# An antibody Fv against an MTH865-like family protein

The starting design was an antibody Fv that sat mainly over the loops of an acidic target, an MTH865-like family protein, and reached the neighbouring helices.

Target sequence: MSTEAELREEFITAFEDAEYPVTGQMDLVPALPKGPRTKFEAGGVSFSVMELASKLGSHADFPYEDVESLVDDIMDALREEDEI

Starting design: VH: QVQLVQSGAEVKKPGSSVKVSCKASGGSFNFGAVSWVRQAPGQGLEYLGWIKSKRGTTKYNEKFKGRVTITADKSTSTAYMELSSLRSEDTAVYYCARDSFGLNGLELLAYWGQGTMVTVSS VL: DVVMTQSPLSLPVTLGQPASISCRSSQSLLTKNGNTFLYWFQQRPGQSPRRLIYKGSNRASGVPDRFSGSGSGTDFTLKISRVEAEDVGVYYCMQFKKHPYTFGQGTKLEIK

Backbone model:
């Protein structure tokens, strides 16, 4: 499984319990297992929630009706930032 | 506060198309969605679909089977709804509604346009 | 589609008395966090809909505190504690959890 595939699966697992439709970044925090301290790691790459919030902020297009569309945009934001 | 002003009433023949505009003022057009809802005379409300203002992503009620097209022009802060292959059953008031900017994100369907009457008759 | 069923469809009420409108959904609108994606709208005669209640029980800005929403899962209630003349109109519940979003049939509130 590629680093992107592993990371995508981690994001889906983390955010599938968010309240959809998600209307802002603060709607995502309660779904996180360690809250703001949650980290995502795959293939030597690691992101904190704060790093994701920074990168997603300008790329986000709320509202999101499901976890797949949210995670698609997270992955796109990371690719545009060359983090993956 | 956000105000939504819709285009004027239209009378159409069956088989034609109609395009209703919804111009936003007094707020940001760069976030959230514009939704379209219709109401046949004496009837309830029916959801048609939405467009996200930032990137133009759309989602439609499949009941309309590709007859509805929703677009937006950010430079004029205007959303459009086009309904094709009109039938008499499409006679309705068509509303646009917009999300508002709140403290913790978007507040959905916060502001509504005045409505546009579309009459489909032979 | 999630079917939303309101009752009553017609509600004559005496000024100053309470009113209660019921709404049922064919599927649960409850999330894991206990929130409910159920909205209430008011449509006064000749006007556009106006949002009253969002997420089950939260009053929208500018809505008088005599309006309250309650319920969970599939059964929801809009209450008006003391009906005023300006409350005449049609009230709609709406689910905002699963596309396509759907409305109830409406409840017409009238002063008798």
């Amino acid at each position: 499984m590629s680093t992107e595939a592993e990371l995508r699966e981690e994001f889906i697992t983390a955010f599938e319990d968010a309240e959809y439709p998600v209307t802002g970044q603060m709607d995502l925090v309660p779904a996180l297992p360690k809250g703001p301290r949650t980290k995502f790691e795959a293939g030597g790459v690691s992101f904190s929630v704060m790093e994701l919030a920074s990168k997603l902020g300008s790329h986000a297009d709320f509202p999101y009706e499901d976890v797949e569309s949210l995670v698609d945009d997270i992955m796109d934001a990371l690719r545009e930032e060359d983090e993956i | 506060q956000v105000q939504l002003v819709q285009s004027g009433a239209e009378v159409k023949k069956p088989g034609s198309s109609v395009k209703v505009s919804c111009k936003a003022s007094g707020g940001s057009f760069n976030f959230g969605a514009v939704s379209w809802v219709r109401q046949a005379p004496g009837q309830g409300l029916e959801y048609l679909g939405w467009i996200k203002s930032k990137r133009g992503t759309t989602k439609y009620n499949e009941k309309f089977k590709g007859r509805v097209t929703i677009t937006a022009d950010k430079s004029t802060s205007t959303a459009y709804m086009e309904l094709s292959s009109l039938r008499s059953e499409d006679t309705a008031v068509y509303y646009c509604a917009r999300d508002s900017f709140g403290l913790n994100g978007l507040e959905l369907l916060a502001y509504w346009g005045q409505g546009t009457m579309v009459t489909v008759s032979s | 589609d999630v079917v939303m069923t309101q009752s009553p469809l017609s509600l004559p009420v005496t000024l100053g008395q309470p009113a209660s409108i019921s709404c049922r959904s064919s599927q649960s609108l409850l999330t894991k966090n206990g929130n409910t994606f159920l909205y209430w709208f008011q449509q006064r005669p000749g006007q556009s809909p106006r949002r009253l209640i969002y997420k089950g029980s939260n009053r929208a800005s500018g809505v008088p505190d005599r309006f309250s929403g309650s319920g969970s899962g599939t059964d929801f209630t809009l209450k008006i504690s003391r009906v005023e003349a300006e409350d005449v109109g049609v009230y709609y519940c709406m689910q905002f959890k699963k596309h396509p979003y759907t409305f109830g049939q409406g409840t017409k509130l009238e002063i008798k």

Binder residues carry a VH or VL label, and numbering is sequential along each chain rather than by an antibody scheme. CDR-H2 faced target Ser58 to Glu65 and formed salt bridges with target Glu65 and Asp73. CDR-H3 paired its backbone with that of target Thr23 and rested against target Phe62 and Pro63. CDR-L1 gathered around target Glu19, while CDR-L3 hydrogen-bonded to target Glu65. All structures and binding effects here came from computation, not from experiment.

A script chose the swaps, and each step was made on the best design so far, called the parent.

1. The first swap was VL Lys97 to Arg in CDR-L3, where the lysine had no lasting contact with the target. The design ranked about level with the parent, and Lys stayed. The arginine hydrogen-bonded to the backbone of target Tyr20, a gain that may only have repaid the cost of ordering a flexible side chain.

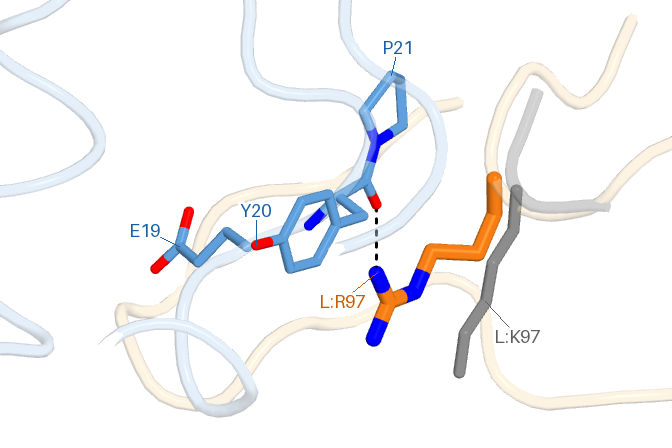
VL Lys97 to Arg beside target Glu19, Tyr20 and Pro21, with the old side chain in gray, the new one in orange and target residues in blue. The close-ups each come from a single predicted structure, whose polar contacts are dashed; a bond that most other predictions lack is treated as absent in the text.

2. In CDR-H1, VH Ala33, which only grazed target Pro63, was changed to Val. The modelled interface improved, and this became the parent. The valine lightly touched target Phe62 and Pro63. Elsewhere, VH Phe101 settled against target Phe62 and VL Lys32 against target Glu19, while VH Leu108 left target Thr23. A larger nonpolar side chain probably suited this hydrophobic patch.

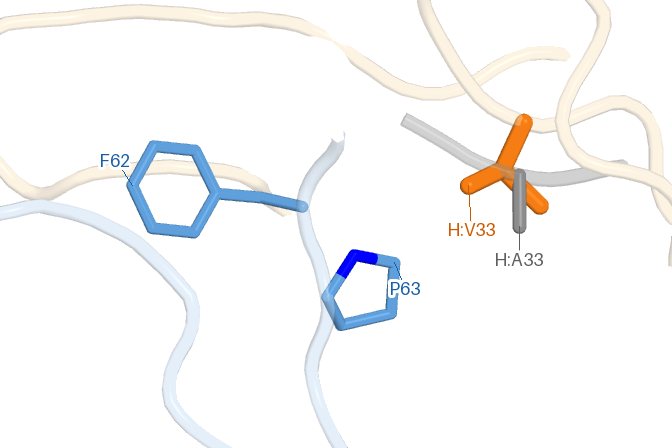
VH Ala33 to Val, with target Phe62 and Pro63.

3. This step changed VL Tyr101 to Arg in CDR-L3, replacing a hydrogen-bond partner of target Glu65. Predicted affinity decreased, and the swap was dropped. The arginine could not be placed reliably, so the cause was uncertain. The rigid ring may have positioned a donor in a way that a flexible chain could not, even with a complementary charge.

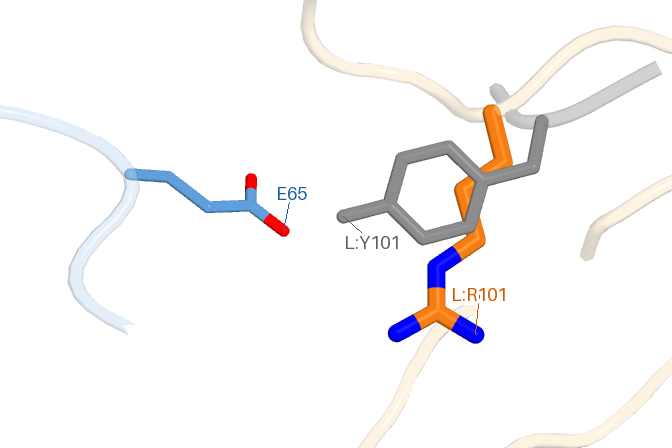
VL Tyr101 to Arg, with target Glu65.

4. Three swaps came together: VH Asn104 to Gly and VH Leu106 to Val in CDR-H3, and VL Thr31 to Asp in CDR-L1. The asparagine had brushed target Thr23, the leucine had paired backbones with target Thr23 and lain against target Phe62 and Pro63, and VL Thr31 had rested on target Glu19. The design ranked better, and all three were carried forward. VH Gly104 skimmed target Thr23 and Gly24. VH Val106 kept the leucine's contacts and added packing against target Thr23. VL Asp31 stayed against target Glu19 despite their like charges. VL Asn33 and VL Asn35 gained hydrogen bonds to target Asp27, although some CDR-H2 contacts lapsed. Smaller CDR-H3 side chains may have allowed a closer fit, but no single swap could be credited.

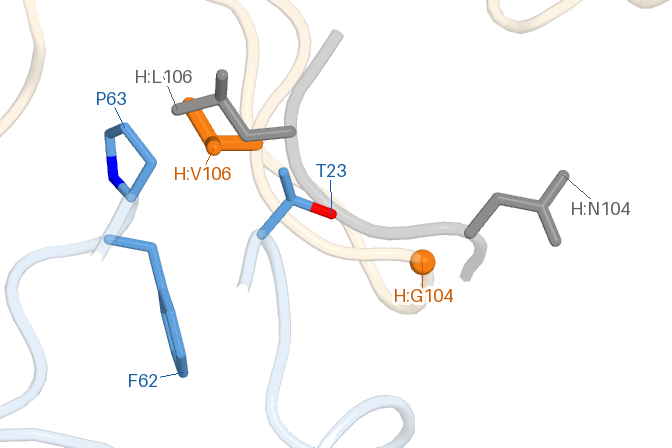
VH Leu106 to Val and VH Asn104 to Gly, with target Thr23, Phe62 and Pro63.

5. VH Trp50, a CDR-H2 residue lying against target Glu65, was swapped to Lys. The modelled interface deteriorated, so Trp remained. The lysine formed a salt bridge with that glutamate, but VL His99 lost its hydrogen bond to it. The charge pair apparently did not make up for removing a broad aromatic surface.

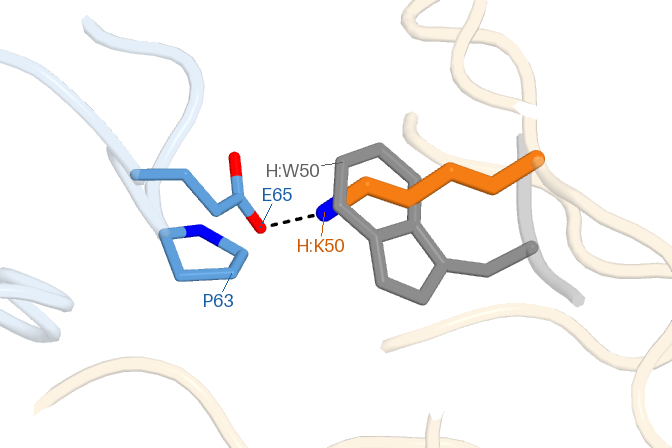
VH Trp50 to Lys, with target Pro63 and Glu65.

6. Next came VL Lys32 to Ile, at a CDR-L1 position that leaned on target Glu19. The result ranked worse and was set aside. Isoleucine kept the packing, and its backbone hydrogen-bonded to target Glu19, which also gained a salt bridge from VL Lys97. These contacts did not explain the decline. Removing a positive charge from acidic surroundings was a plausible cause.

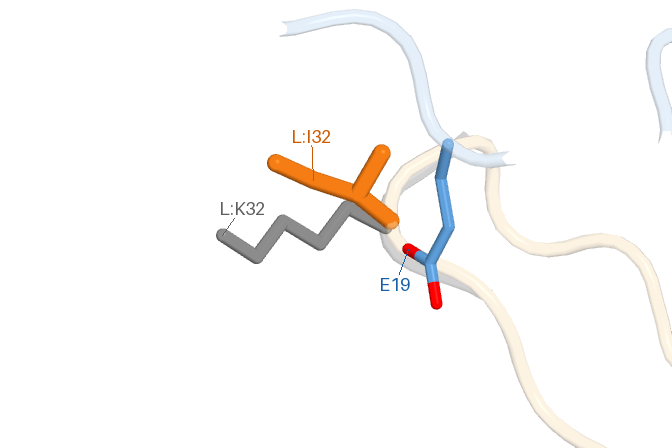
VL Lys32 to Ile, with target Glu19.

7. VL Lys32, still resting on target Glu19 in the parent, was then changed to Asp. Predicted affinity decreased, and Lys was retained. The aspartate packed against the same glutamate, bringing like charges close together. With VL Asp31 next door, the swap probably crowded too much negative charge into one spot.

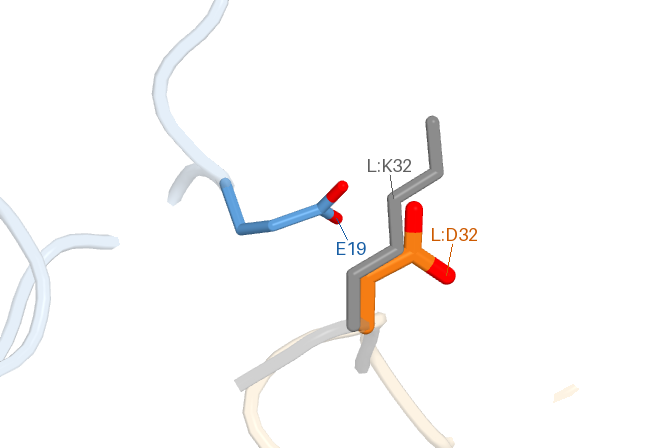
VL Lys32 to Asp, with target Glu19.

8. The swap of VH Val106 to Asn replaced the CDR-H3 side chain nestled among target Thr23, Phe62 and Pro63. The parent stayed, because the modelled interface deteriorated. Asparagine preserved the backbone pairing with target Thr23, still touched target Phe62 and hydrogen-bonded to its backbone, but lost the packing against target Thr23 and Pro63. A polar amide was likely a poor match for this largely nonpolar site.

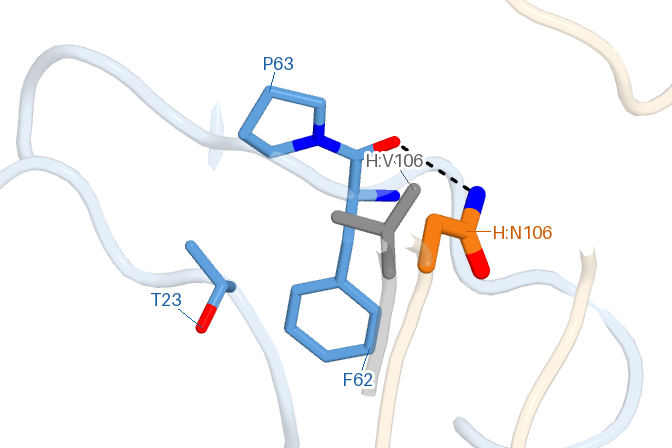
VH Val106 to Asn, with target Thr23, Phe62 and Pro63.

9. In CDR-L1, VL Asp31, which sat against the like-charged target Glu19, was lengthened to Glu. This design ranked worse and was not kept. The new side chain had the same contact and the same charge conflict. CDR-H2 gained some contacts, but VH Val106 came away from target Thr23 and Pro63, suggesting that the extra length shifted how the Fv sat.

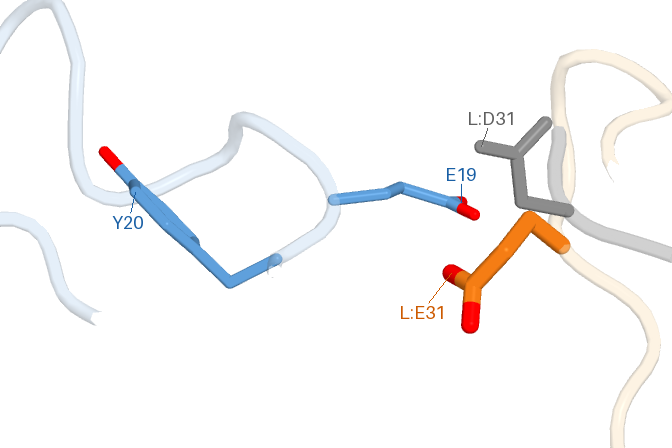
VL Asp31 to Glu, with target Glu19 and Tyr20.

10. This step took VL Asn33 to Ser. The CDR-L1 asparagine had touched target Glu19 and hydrogen-bonded to the backbone of target Asp27. A decrease in predicted affinity left the parent in place. Serine made only glancing contact with target Asp27 and Pro30, and VH Val106 lost packing against target Thr23 and Pro63. The serine was probably too short to span the gap between the target's loop and helix.

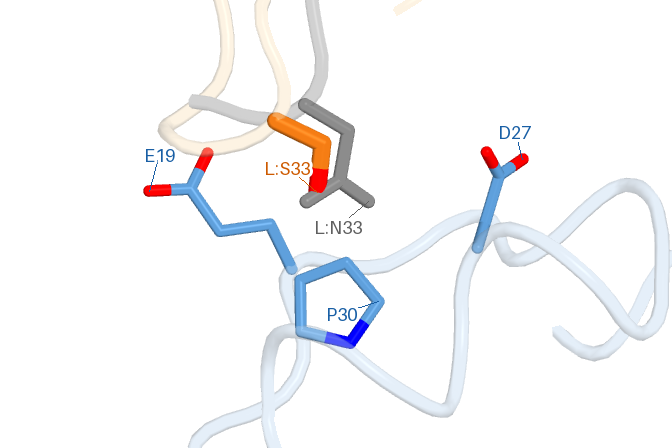
VL Asn33 to Ser, with target Glu19, Asp27 and Pro30.

11. VH Arg55 in CDR-H2 was swapped to Lys. It had formed salt bridges with target Asp61 and Asp73 and a hydrogen bond to the backbone of target His59. The ranking hardly moved, and Arg stayed. Lysine bridged to target Asp73 and Asp76, so this acidic surface seemed to offer alternative partners of similar value.

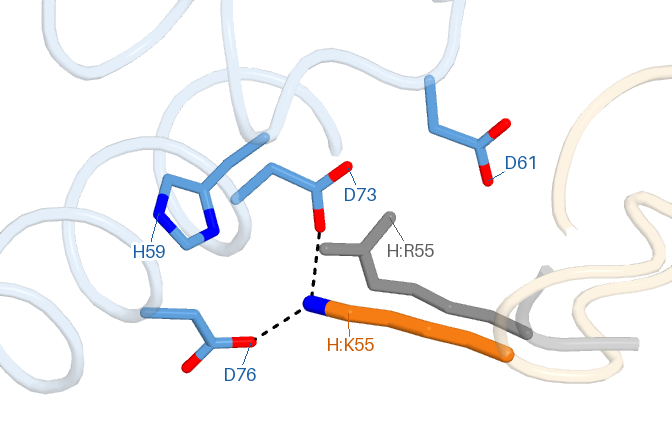
VH Arg55 to Lys, with target His59, Asp61, Asp73 and Asp76.

12. In CDR-L2, the swap of VL Lys55 to Gln replaced a hydrogen-bond partner of target Thr23. The modelled interface deteriorated, and the swap was discarded. Glutamine found no stable contact with the target, perhaps because its shorter, neutral side chain could not hold the same bond.

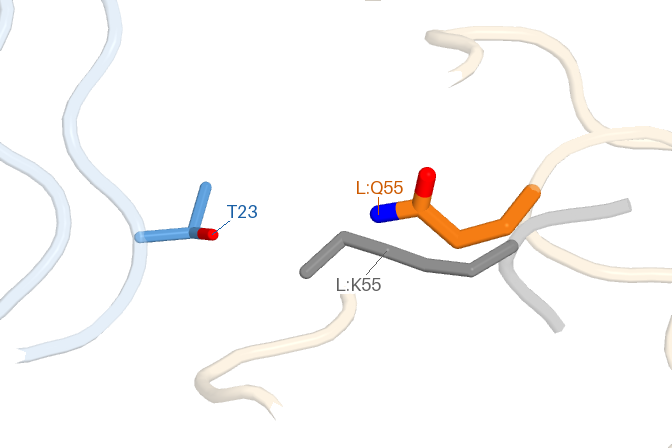
VL Lys55 to Gln, with target Thr23.

13. The next swap was VL Lys32 to His, at the CDR-L1 position packed against target Glu19. It ranked worse, leaving the parent unchanged. Histidine kept the packing and hydrogen-bonded to the glutamate, but it is mostly uncharged at neutral pH. Taken with Ile and Asp, this suggested that the lysine's positive charge mattered more than an added hydrogen bond.

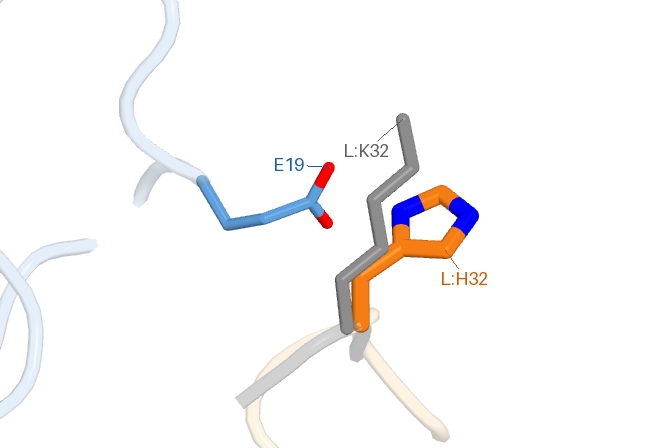
VL Lys32 to His, with target Glu19.

14. VH Val33 in CDR-H1, in light contact with target Phe62 and Pro63, was changed to Met. Predicted affinity increased, making this the new parent. Methionine packed against target Pro63, and its neighbours joined in: VH Phe31 met target His59 and Asp61, and the VH Gly32 backbone hydrogen-bonded to target Asp61. The longer nonpolar side chain probably helped seat the loop, outweighing losses such as the bond from VL His99 to target Glu65.

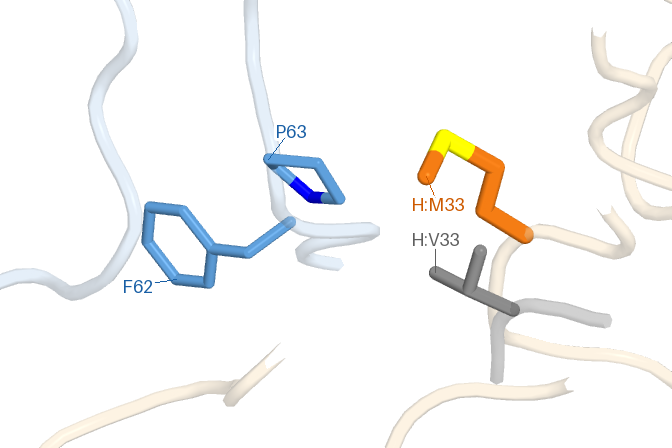
VH Val33 to Met, with target Phe62 and Pro63.

15. VL Lys97 to Arg was tried on this parent, in which the lysine already hydrogen-bonded to the backbone of target Tyr20. Predicted affinity was essentially unchanged, and Lys was kept. Arginine held that bond and added a salt bridge to target Glu19, while VL Asn33 lost its packing against that glutamate. The gain and loss may have cancelled.

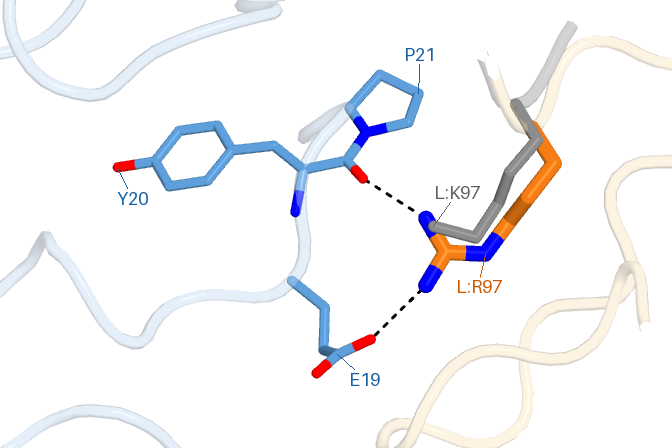
VL Lys97 to Arg, with target Glu19, Tyr20 and Pro21.

16. VH Arg55 was changed to Asn. In this parent, the arginine lay against target Asp72, bonded to its backbone and formed salt bridges with target Asp73 and Asp76. The two designs ranked about equally, so the parent stood. Asparagine only brushed target Asp73, and VH Lys54 lost its salt bridge there too. The contacts did not account for this tolerance, though salt bridges exposed to water often contribute little.

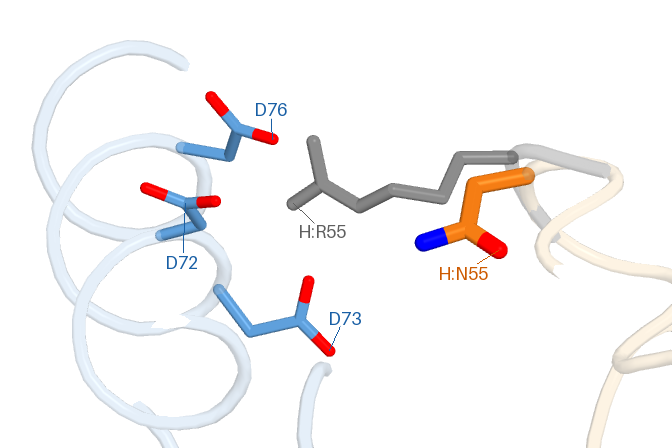
VH Arg55 to Asn, with target Asp72, Asp73 and Asp76.

The best design overall came from step 14. Relative to the start, it carried VH Ala33 to Met, VH Asn104 to Gly, VH Leu106 to Val and VL Thr31 to Asp. It ranked far better than the starting design, and its interface was predicted with moderate confidence.

Final design: VH: QVQLVQSGAEVKKPGSSVKVSCKASGGSFNFGMVSWVRQAPGQGLEYLGWIKSKRGTTKYNEKFKGRVTITADKSTSTAYMELSSLRSEDTAVYYCARDSFGLGGVELLAYWGQGTMVTVSS VL: DVVMTQSPLSLPVTLGQPASISCRSSQSLLDKNGNTFLYWFQQRPGQSPRRLIYKGSNRASGVPDRFSGSGSGTDFTLKISRVEAEDVGVYYCMQFKKHPYTFGQGTKLEIK

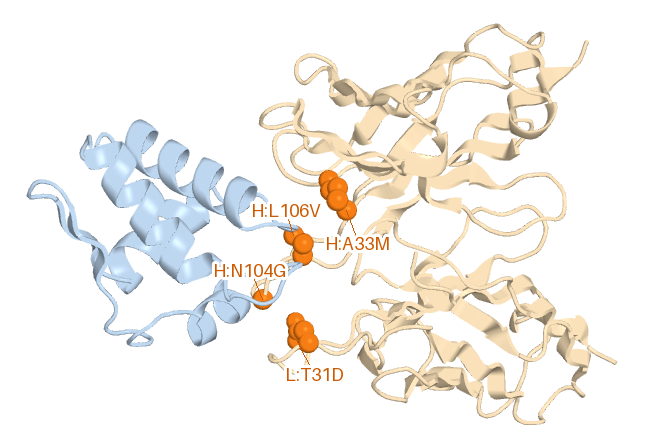
The whole final complex, with the target in pale blue, the binder in pale orange and side chains that differ from the start as orange spheres.

The predictions favored nonpolar packing around target Phe62 and Pro63: Met over Val over Ala at VH 33, and Val over polar Asn at VH 106, whose backbone paired with target Thr23. VH Val106, VH Gly104 and VL Asp31 were shown to outrank the starting residues only as a set. Beside target Glu65, the aromatic VH Trp50 and VL Tyr101 were preferred to positively charged replacements. Around target Glu19 and Asp27, the predictions favored a positive Lys at VL 32, the reach of Asn at VL 33 and Asp over the longer Glu at VL 31. At target Thr23, they favored Lys as the hydrogen-bond donor at VL 55.

VH 55 tolerated Lys or Asn, and VL 97 tolerated Arg, without a predicted gain. The changes to avoid, by these predictions, were trading aromatic rings for charge simply because the target is acidic, putting a polar group on its hydrophobic patch, removing the positive charge at VL 32 and shortening the VL side chains that reached target Thr23 and Asp27.